The target was an SCP domain-containing protein from Ancylostoma ceylanicum.

Target sequence: MLCLYLFTFAAVPLSAASYLGGAKPPANCAQPIKFPKGKSEEIVKKINERRRVMVEGNQRNGKSGLNLPTGENVMEMEWNCDLERKAMAALGGTCPTQSPSAPSGTTGFFDYKDVGIERDSLNLWLSEIENDNIVLYENREAPVKYNGVNKNYCNLVRYDASQIGCAATECGGKRSLFCLIDRP

Starting minibinder: GESLLEKVKRIQRELPGRWLLDEFTDDNGDTIYILIKEPDDDEDDDDPNYIPKYKVFRLKKGEQDQQ

Predicted structure:
């Protein structure tokens, strides 16, 4: 998978979609039992903080000794209850040990762990950039191509993704977490 | 025969506790019903570790919706 969207070469209108009063998905996940509110807020906050680090040129590129290029027009991530529903359907009320297939038009993020373990699934995905370099081509104006090892990081910080939704299930002391963003 | 929706509503009535019914059509055209357990009076759904229990039922596009 190419990280084509990490760095933009054309202006994307800032927040115009949310300002124009165009049809938003319903804010209410249709009488949802929400993914835990405190956790969903933490997920969105951490992603946006890491997007800001990258945009401002402060994200070290793996162990290269260099930082990733600055970004422009990176949208803020927001929770989306339709993506939450799709994640719930993908888990099916079960606790898979391997990632379900992501629905068309989305990218999925999956973690399976013991309930009592302190490991944070989001930090696991975002920390990929700390261990392995994103390969940068000489032409910084072209899309950046990955070697595939930073897939989760790149998808979580890509400029054109603006919505995320997650679901979790627990069975026998294990937790399956599945998150979806609004881009393939 | 009982349609899938009629079956889901029957299960909703028979299960202990309060269950919300949600419905949507997925990208394959399948109809998805989700029963989501509401927290009992002694449960804190604001707890970051709270995970709602739920059941998923699927009617594939083109499947006969009576049993």
């Amino acid at each position: 998978m190419l990280c084509l969207y990490l760095f933009t070469f054309a202006a994307v209108p800032l927040s115009a979609a949310s300002y124009l009063g165009g049809a938003k998905p319903p804010a209410n996940c249709a009488q949802p039992i929400k993914f835990p509110k405190g956790k969903s807020e933490e997920i969105v906050k951490k992603i946006n903080e890491r997007r800001r680090v990258m945009v401002e040129g402060n994200q070290r590129n793996g162990k290269s000794g260099l930082n990733l290029p600055t970004g422009e027009n990176v949208m803020e991530m927001e929770w989306n209850c339709d993506l939450e529903r799709k994640a719930m359907a993908a888990l099916g009320g079960t606790c898979p040990t391997q990632s379900p297939s992501a629905p068309s038009g989305t990218t999925g993020f999956f973690d399976y762990k013991d309930v009592g373990i302190e490991r944070d699934s989001l930090n696991l995905w975002l920390s990929e950039i700390e261990n392995d370099n994103i390969v940068l081509y000489e032409n910084r104006e072209a899309p950046v191509k990955y070697n595939g090892v930073n897939k989760n990081y790149c998808n979580l910080v890509r400029y054109d993704a603006s919505q995320i939704g997650c679901a979790a299930t627990e069975c026998g002391g294990k937790r399956s977490l599945f998150c979806l963003i609004d881009r393939p | 025969g009982e349609s899938l929706l009629e079956k889901v509503k029957r299960i909703q009535r028979e299960l202990p506790g309060r269950w919300l019914l949600d419905e949507f059509t997925d990208d394959n055209g399948d109809t998805i019903y989700i029963l989501i357990k509401e927290p009992d009076d002694d449960e804190d759904d604001d707890d970051p570790n709270y995970i709602p229990k739920y059941k998923v039922f699927r009617l594939k596009k083109g499947e006969q919706d009576q049993q």

However plausible they seem, the structures and binding effects described here were all computed, not measured.

The first mutant combined Phe24Asp and Pro48Met. The binder's Phe24, on its first strand, lay against target Arg85 and Lys86, while Pro48, in a loop, grazed target Pro36 and Lys39. The pair was predicted to diminish binding, so the starting design remained the baseline. Met48 reached target Gly38, Lys39 and Glu42, but Asp24 kept only Arg85. Binder Asp27 traded its salt bridge to Lys86 for a backbone hydrogen bond with target Ser104. Losing both Lys86 contacts may have outweighed the gains.

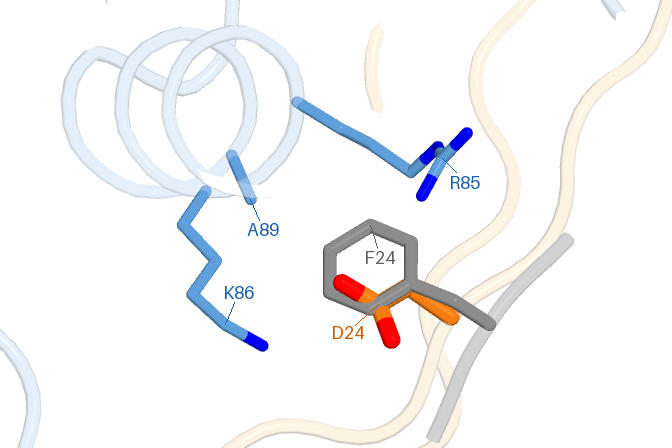
Phe24Asp beside target Arg85, Lys86 and Ala89, with the old side chain gray, the new one orange and target residues blue. Each close-up shows one of several predicted models, with close polar atoms joined by dashes; the text goes by what most predictions agree on, which may be fewer bonds.

Next came Tyr54Trp, on the third strand. The tyrosine hydrogen-bonded to the backbone of target Met88 and touched Met88, Gly93 and Thr169. This mutant was predicted to bind better and became the baseline. Tryptophan kept those interactions and added target Leu91 and Ala167, while the binder shifted and its Ile51 left target Arg175. The larger ring probably filled this mostly nonpolar patch more completely.

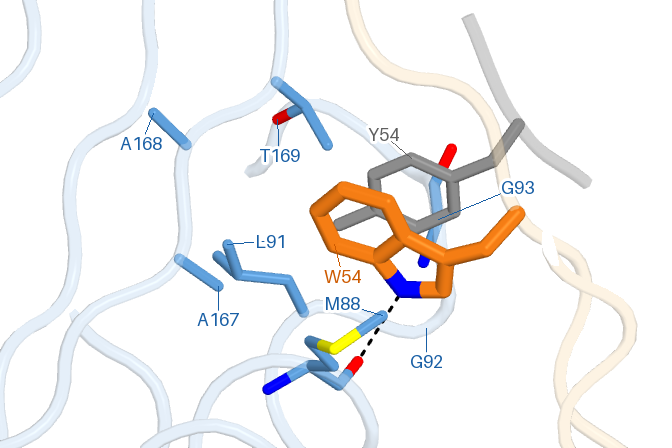
Tyr54Trp with target Met88, Leu91, Gly93, Ala167 and Thr169.

Glu23Lys reversed the charge of a first-strand residue that had no lasting contact with the target. The predicted effect was positive, and the mutation was carried forward. Lys23 made no lasting contact either, so the contacts did not explain the gain.

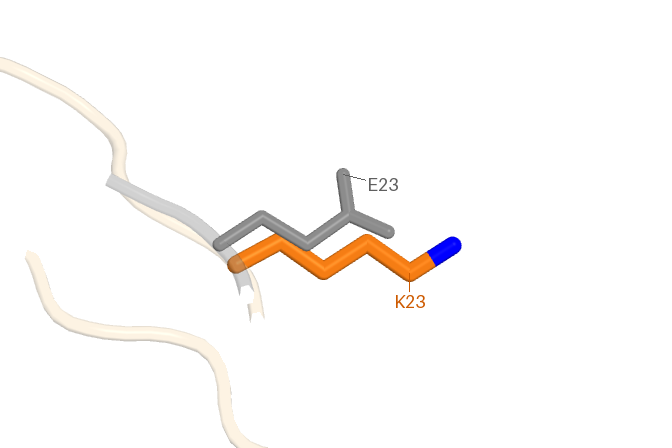
Glu23Lys, with no target residue near enough to draw.

Glu14Gln in the helix, Leu20His on the first strand, and Glu38Asp and Gln64Pro in loops were tried together. Of the old residues, only Glu38 even brushed the target, at Lys34. The set was predicted to boost binding, and all four joined the baseline. None of the new residues held a target contact, leaving both the reason and the responsible mutation unclear.

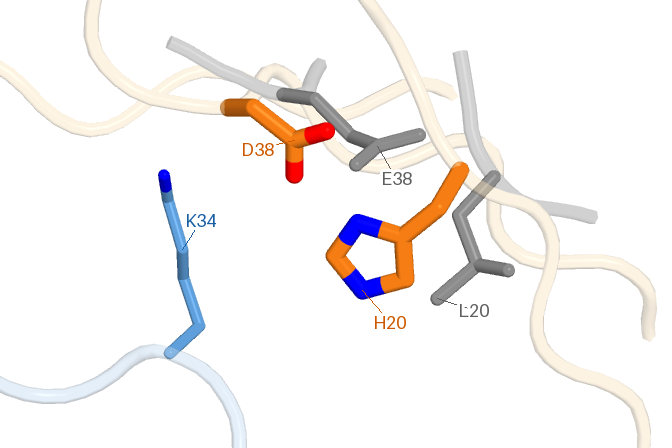
Glu38Asp and Leu20His, shown with target Lys34.

Trp54Phe replaced the ring that hydrogen-bonded to target Met88 and now also touched Leu91, Gly93, Ala167, Ala168 and Thr169. The mutant was predicted to bind worse, and tryptophan stayed. Phenylalanine, smaller and without a side-chain donor, lost the hydrogen bond along with Leu91 and both alanines. Binder Ile51 regained target Arg175, apparently too little to compensate.

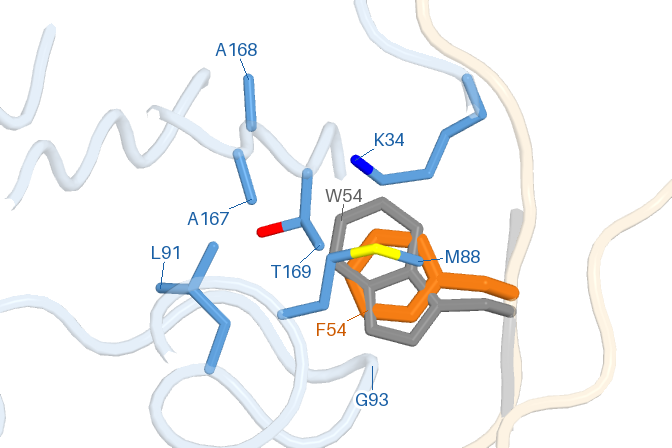
Trp54Phe among target Met88, Leu91, Gly93, Ala167, Ala168 and Thr169.

Trp54Tyr changed the same ring, this time alongside Gly62Asp, at a loop position with no regular target contact. The predicted effect was negative, and neither was kept. Tyrosine preserved the hydrogen bond but lost Leu91 and both alanines, and Asp62 found no partner. Binder Ile51 gained contacts, while binder Lys37 lost its backbone hydrogen bond to target Lys34. Together with the single mutants at position 54, this suggested that ring size mattered even with the hydrogen bond present.

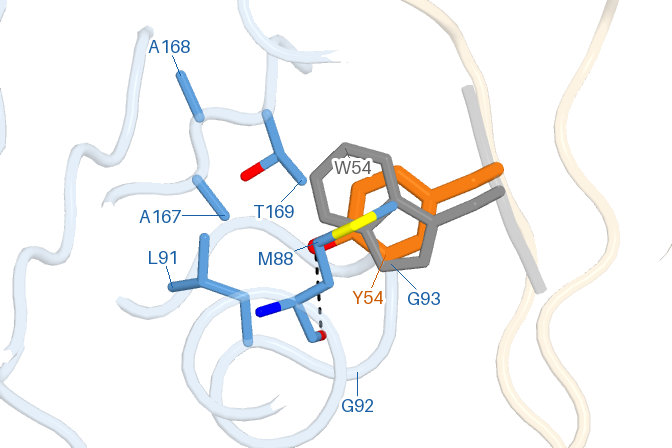
Trp54Tyr with target Met88, Leu91, Gly93, Ala167, Ala168 and Thr169.

Another mutant carried Phe24Val, Ile32Val, Asp45Asn and Ile51Lys. Phe24 rested on target Arg85, Lys86 and Ala89, and the second-strand Ile32 skimmed Ala89. In the loop, Asp45 grazed target Pro36 and Ile51 leaned on target Glu170. The combination was predicted to diminish binding sharply and was dropped. No reliable arrangement of the complex emerged. Trimming two hydrophobic side chains and charging a third could have removed needed packing, but no single mutation could be blamed.

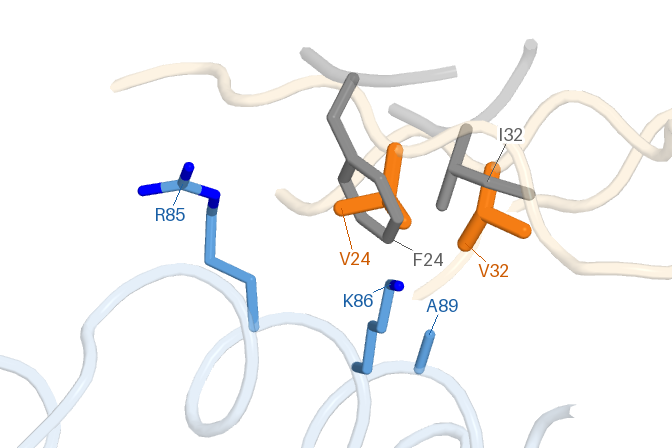
Phe24Val and Ile32Val near target Arg85, Lys86 and Ala89.

Phe24Trp, on its own, enlarged the ring lying on target Arg85, Lys86 and Ala89. It was predicted to bind worse, so phenylalanine remained. Tryptophan retained Arg85 and Ala89 but lost Lys86. The nonpolar stems of arginine and lysine can cradle an aromatic ring, and phenylalanine seemed to fit this pair better.

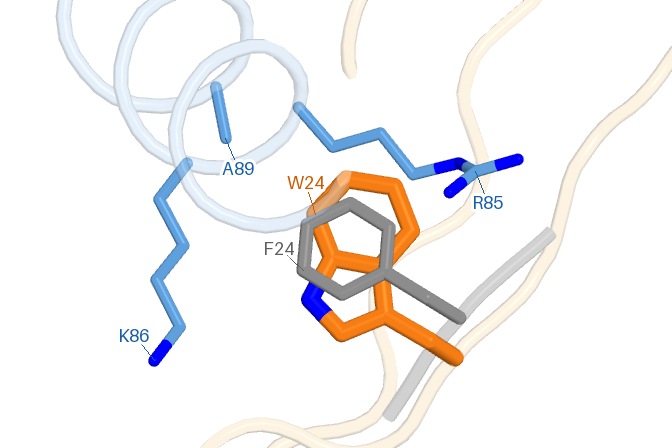
Phe24Trp against target Arg85, Lys86 and Ala89.

Ile36Val removed one methylene group from a second-strand residue touching target Lys34 and Met88. The predicted effect was strongly negative, and the baseline stood. Valine still met Lys34 but no longer reached Met88, which suggested that hydrophobic packing on that methionine was an important anchor.

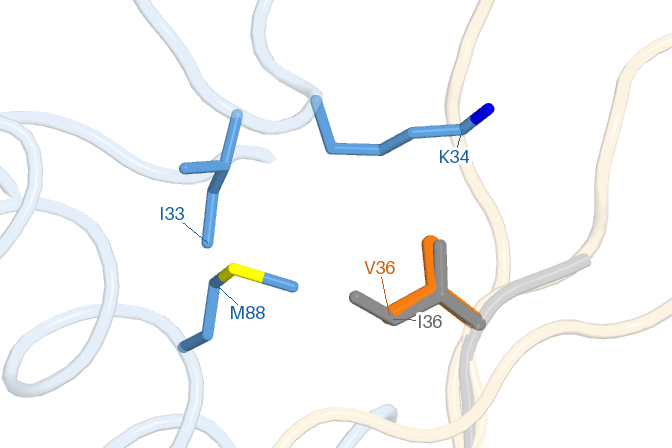
Ile36Val with target Ile33, Lys34 and Met88.

Phe24Tyr, Ile32Pro, Asp46Glu and Ile51Met then came as a group. Phe24 and Ile32 faced the target helix around Ala89, and Ile51 touched target Glu170. Asp46, in a loop, rested on target Lys37 and hydrogen-bonded to the backbone of Lys37 and Gly38. This mutant was predicted to bind far worse and was set aside. Its placement on the target was too uncertain to read contacts from. Proline lacks the backbone NH that strands use to pair and may have disturbed the sheet, though the other mutations could also have contributed.

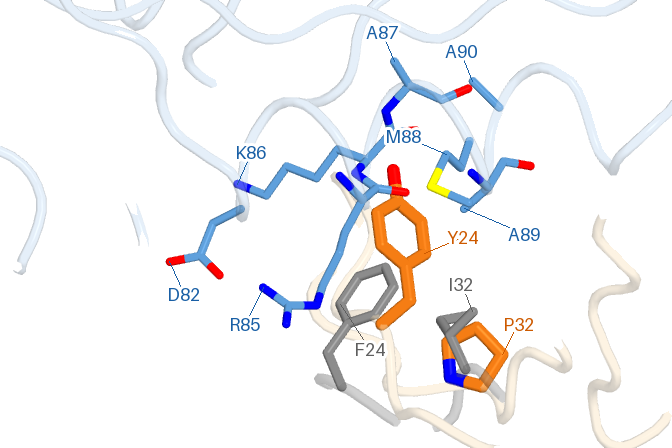
Phe24Tyr and Ile32Pro, overlaid on the earlier design's pose, near target Arg85, Lys86 and Ala89.

Ile32Leu and Ile51Met kept both positions hydrophobic, replacing the residues that skimmed target Ala89 and leaned on target Glu170. They were predicted to diminish binding severely and were discarded. Again there was no dependable model of the complex. Both mutations removed branching next to the backbone, so shape may have mattered at one or both sites.

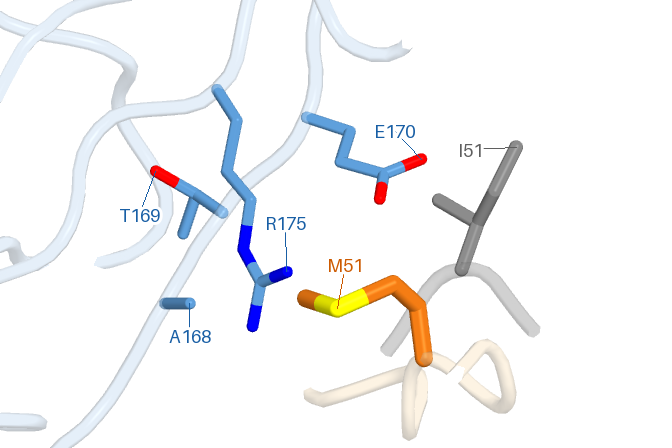
Ile51Met beside target Ala168, Thr169, Glu170 and Arg175.

Val56Phe altered a third-strand residue sitting against target Ala89 and Gly92. The predicted effect was large and negative, so valine stayed. The mutant could not be placed with confidence. Alanine and glycine let a partner come very close to the backbone, and there was probably no room for a ring.

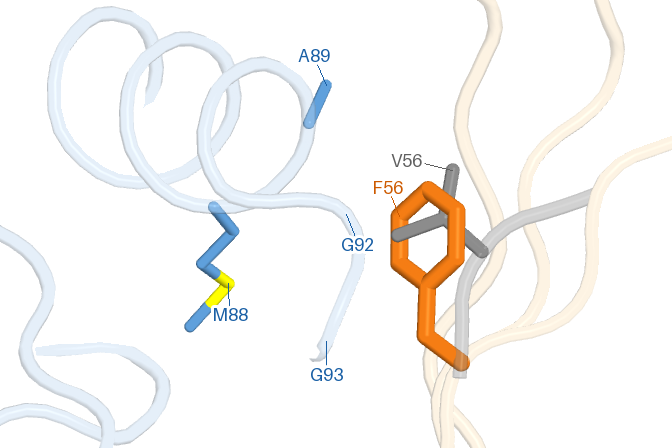
Val56Phe with target Met88, Ala89, Gly92 and Gly93.

Asp27Glu was paired with Ile34Met. The loop residue Asp27 formed a salt bridge with target Lys86, and the second-strand Ile34 touched target Met88. This mutant was predicted to bind better and became the new baseline. Glu27 gave up the salt bridge and settled against target Pro103, while Met34 kept Met88 and added Arg85. Longer, more flexible side chains may have improved the packing, although their separate contributions were unknown.

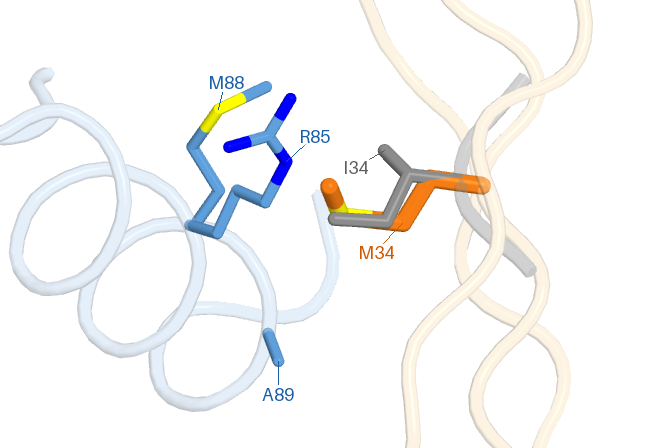
Ile34Met beside target Arg85, Met88 and Ala89.

Glu27Gln, Asp46Ala, Ile51Leu and Lys53Arg were introduced together. Glu27 touched target Pro103, Asp46 bonded to the backbone of target Lys37 and Gly38, Ile51 met target Glu170, and the third-strand Lys53 brushed target Lys34. The mutant was predicted to bind much worse and was not kept. It had no convincing binding mode. Alanine could not have made the aspartate's side-chain hydrogen bonds, which offered one possible cause. Every mutant that changed Ile51 had also failed to dock confidently, though none changed it alone.

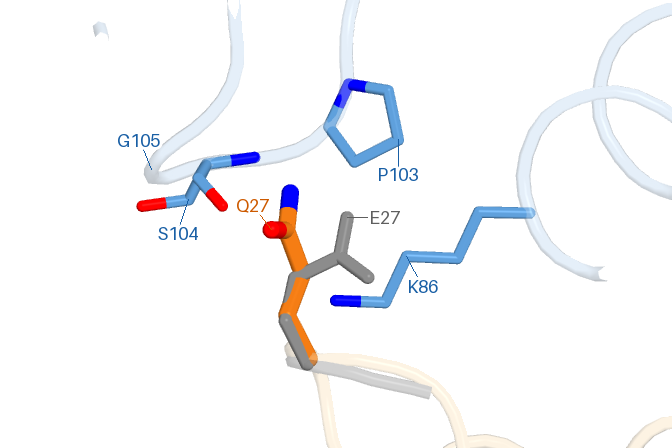
Glu27Gln, overlaid on the earlier design's pose, near target Lys86, Pro103, Ser104 and Gly105.

Val56Ser put a small polar residue where valine met target Ala89 and Gly92. It was predicted to diminish binding greatly, leaving the baseline unchanged. Serine kept only Gly92. Elsewhere, binder Asp22 stopped packing against target Arg85, and Asp46 lost both hydrogen bonds. With phenylalanine apparently too large and serine too small or polar, valine seemed to help seat the whole binder.

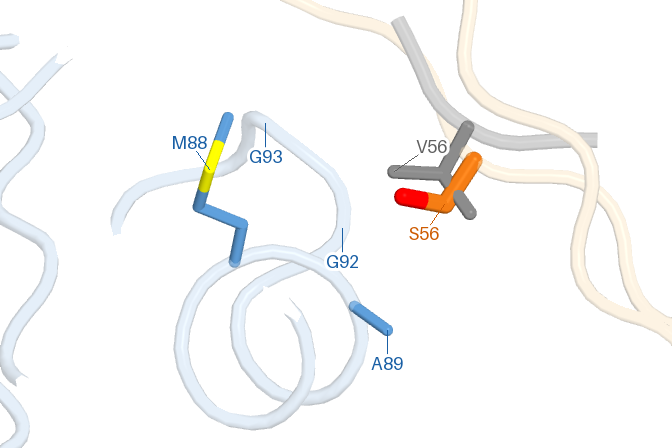
Val56Ser with target Met88, Ala89, Gly92 and Gly93.

The best design overall was therefore the Asp27Glu and Ile34Met mutant, which also carried Glu14Gln, Leu20His, Glu23Lys, Glu38Asp, Tyr54Trp and Gln64Pro. It was predicted to bind far better than the starting design, with a confidently modelled interface.

Final sequence: GESLLEKVKRIQRQLPGRWHLDKFTDENGDTIYMLIKDPDDDEDDDDPNYIPKWKVFRLKKGEPDQQ

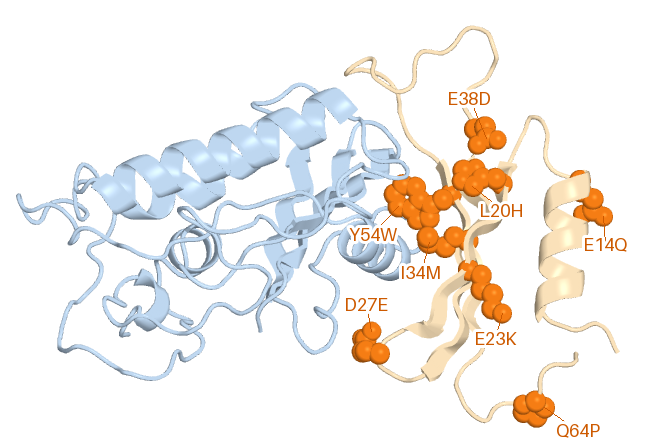
The final complex, with the target pale blue, the binder pale orange and side chains that differ from the start as orange spheres.

The predictions favored closely fitted hydrophobic side chains around the target's Met88 and its helix. Binder position 54 did best with tryptophan, which combined broad packing with a hydrogen bond to the Met88 backbone. Position 36 needed isoleucine's reach to Met88, position 56 a compact valine against Ala89 and Gly92, and position 24 phenylalanine across Arg85 and Lys86. Met34 added packing on Arg85 and Met88, though it was never tested alone.

Around this core, the favored design kept binder Asp22 in a salt bridge with target Arg85, Asp46 bonded to the backbone of target Lys37 and Gly38, and binder Lys37 and Tyr50 hydrogen-bonded to target Lys34. The predictions argued against smaller rings at 54, shortening 36, a bulky or small polar residue at 56, and a larger ring at 24. Less directly, since those mutations always came in groups, they also favored leaving Ile32, Asp46 and Ile51 as they were.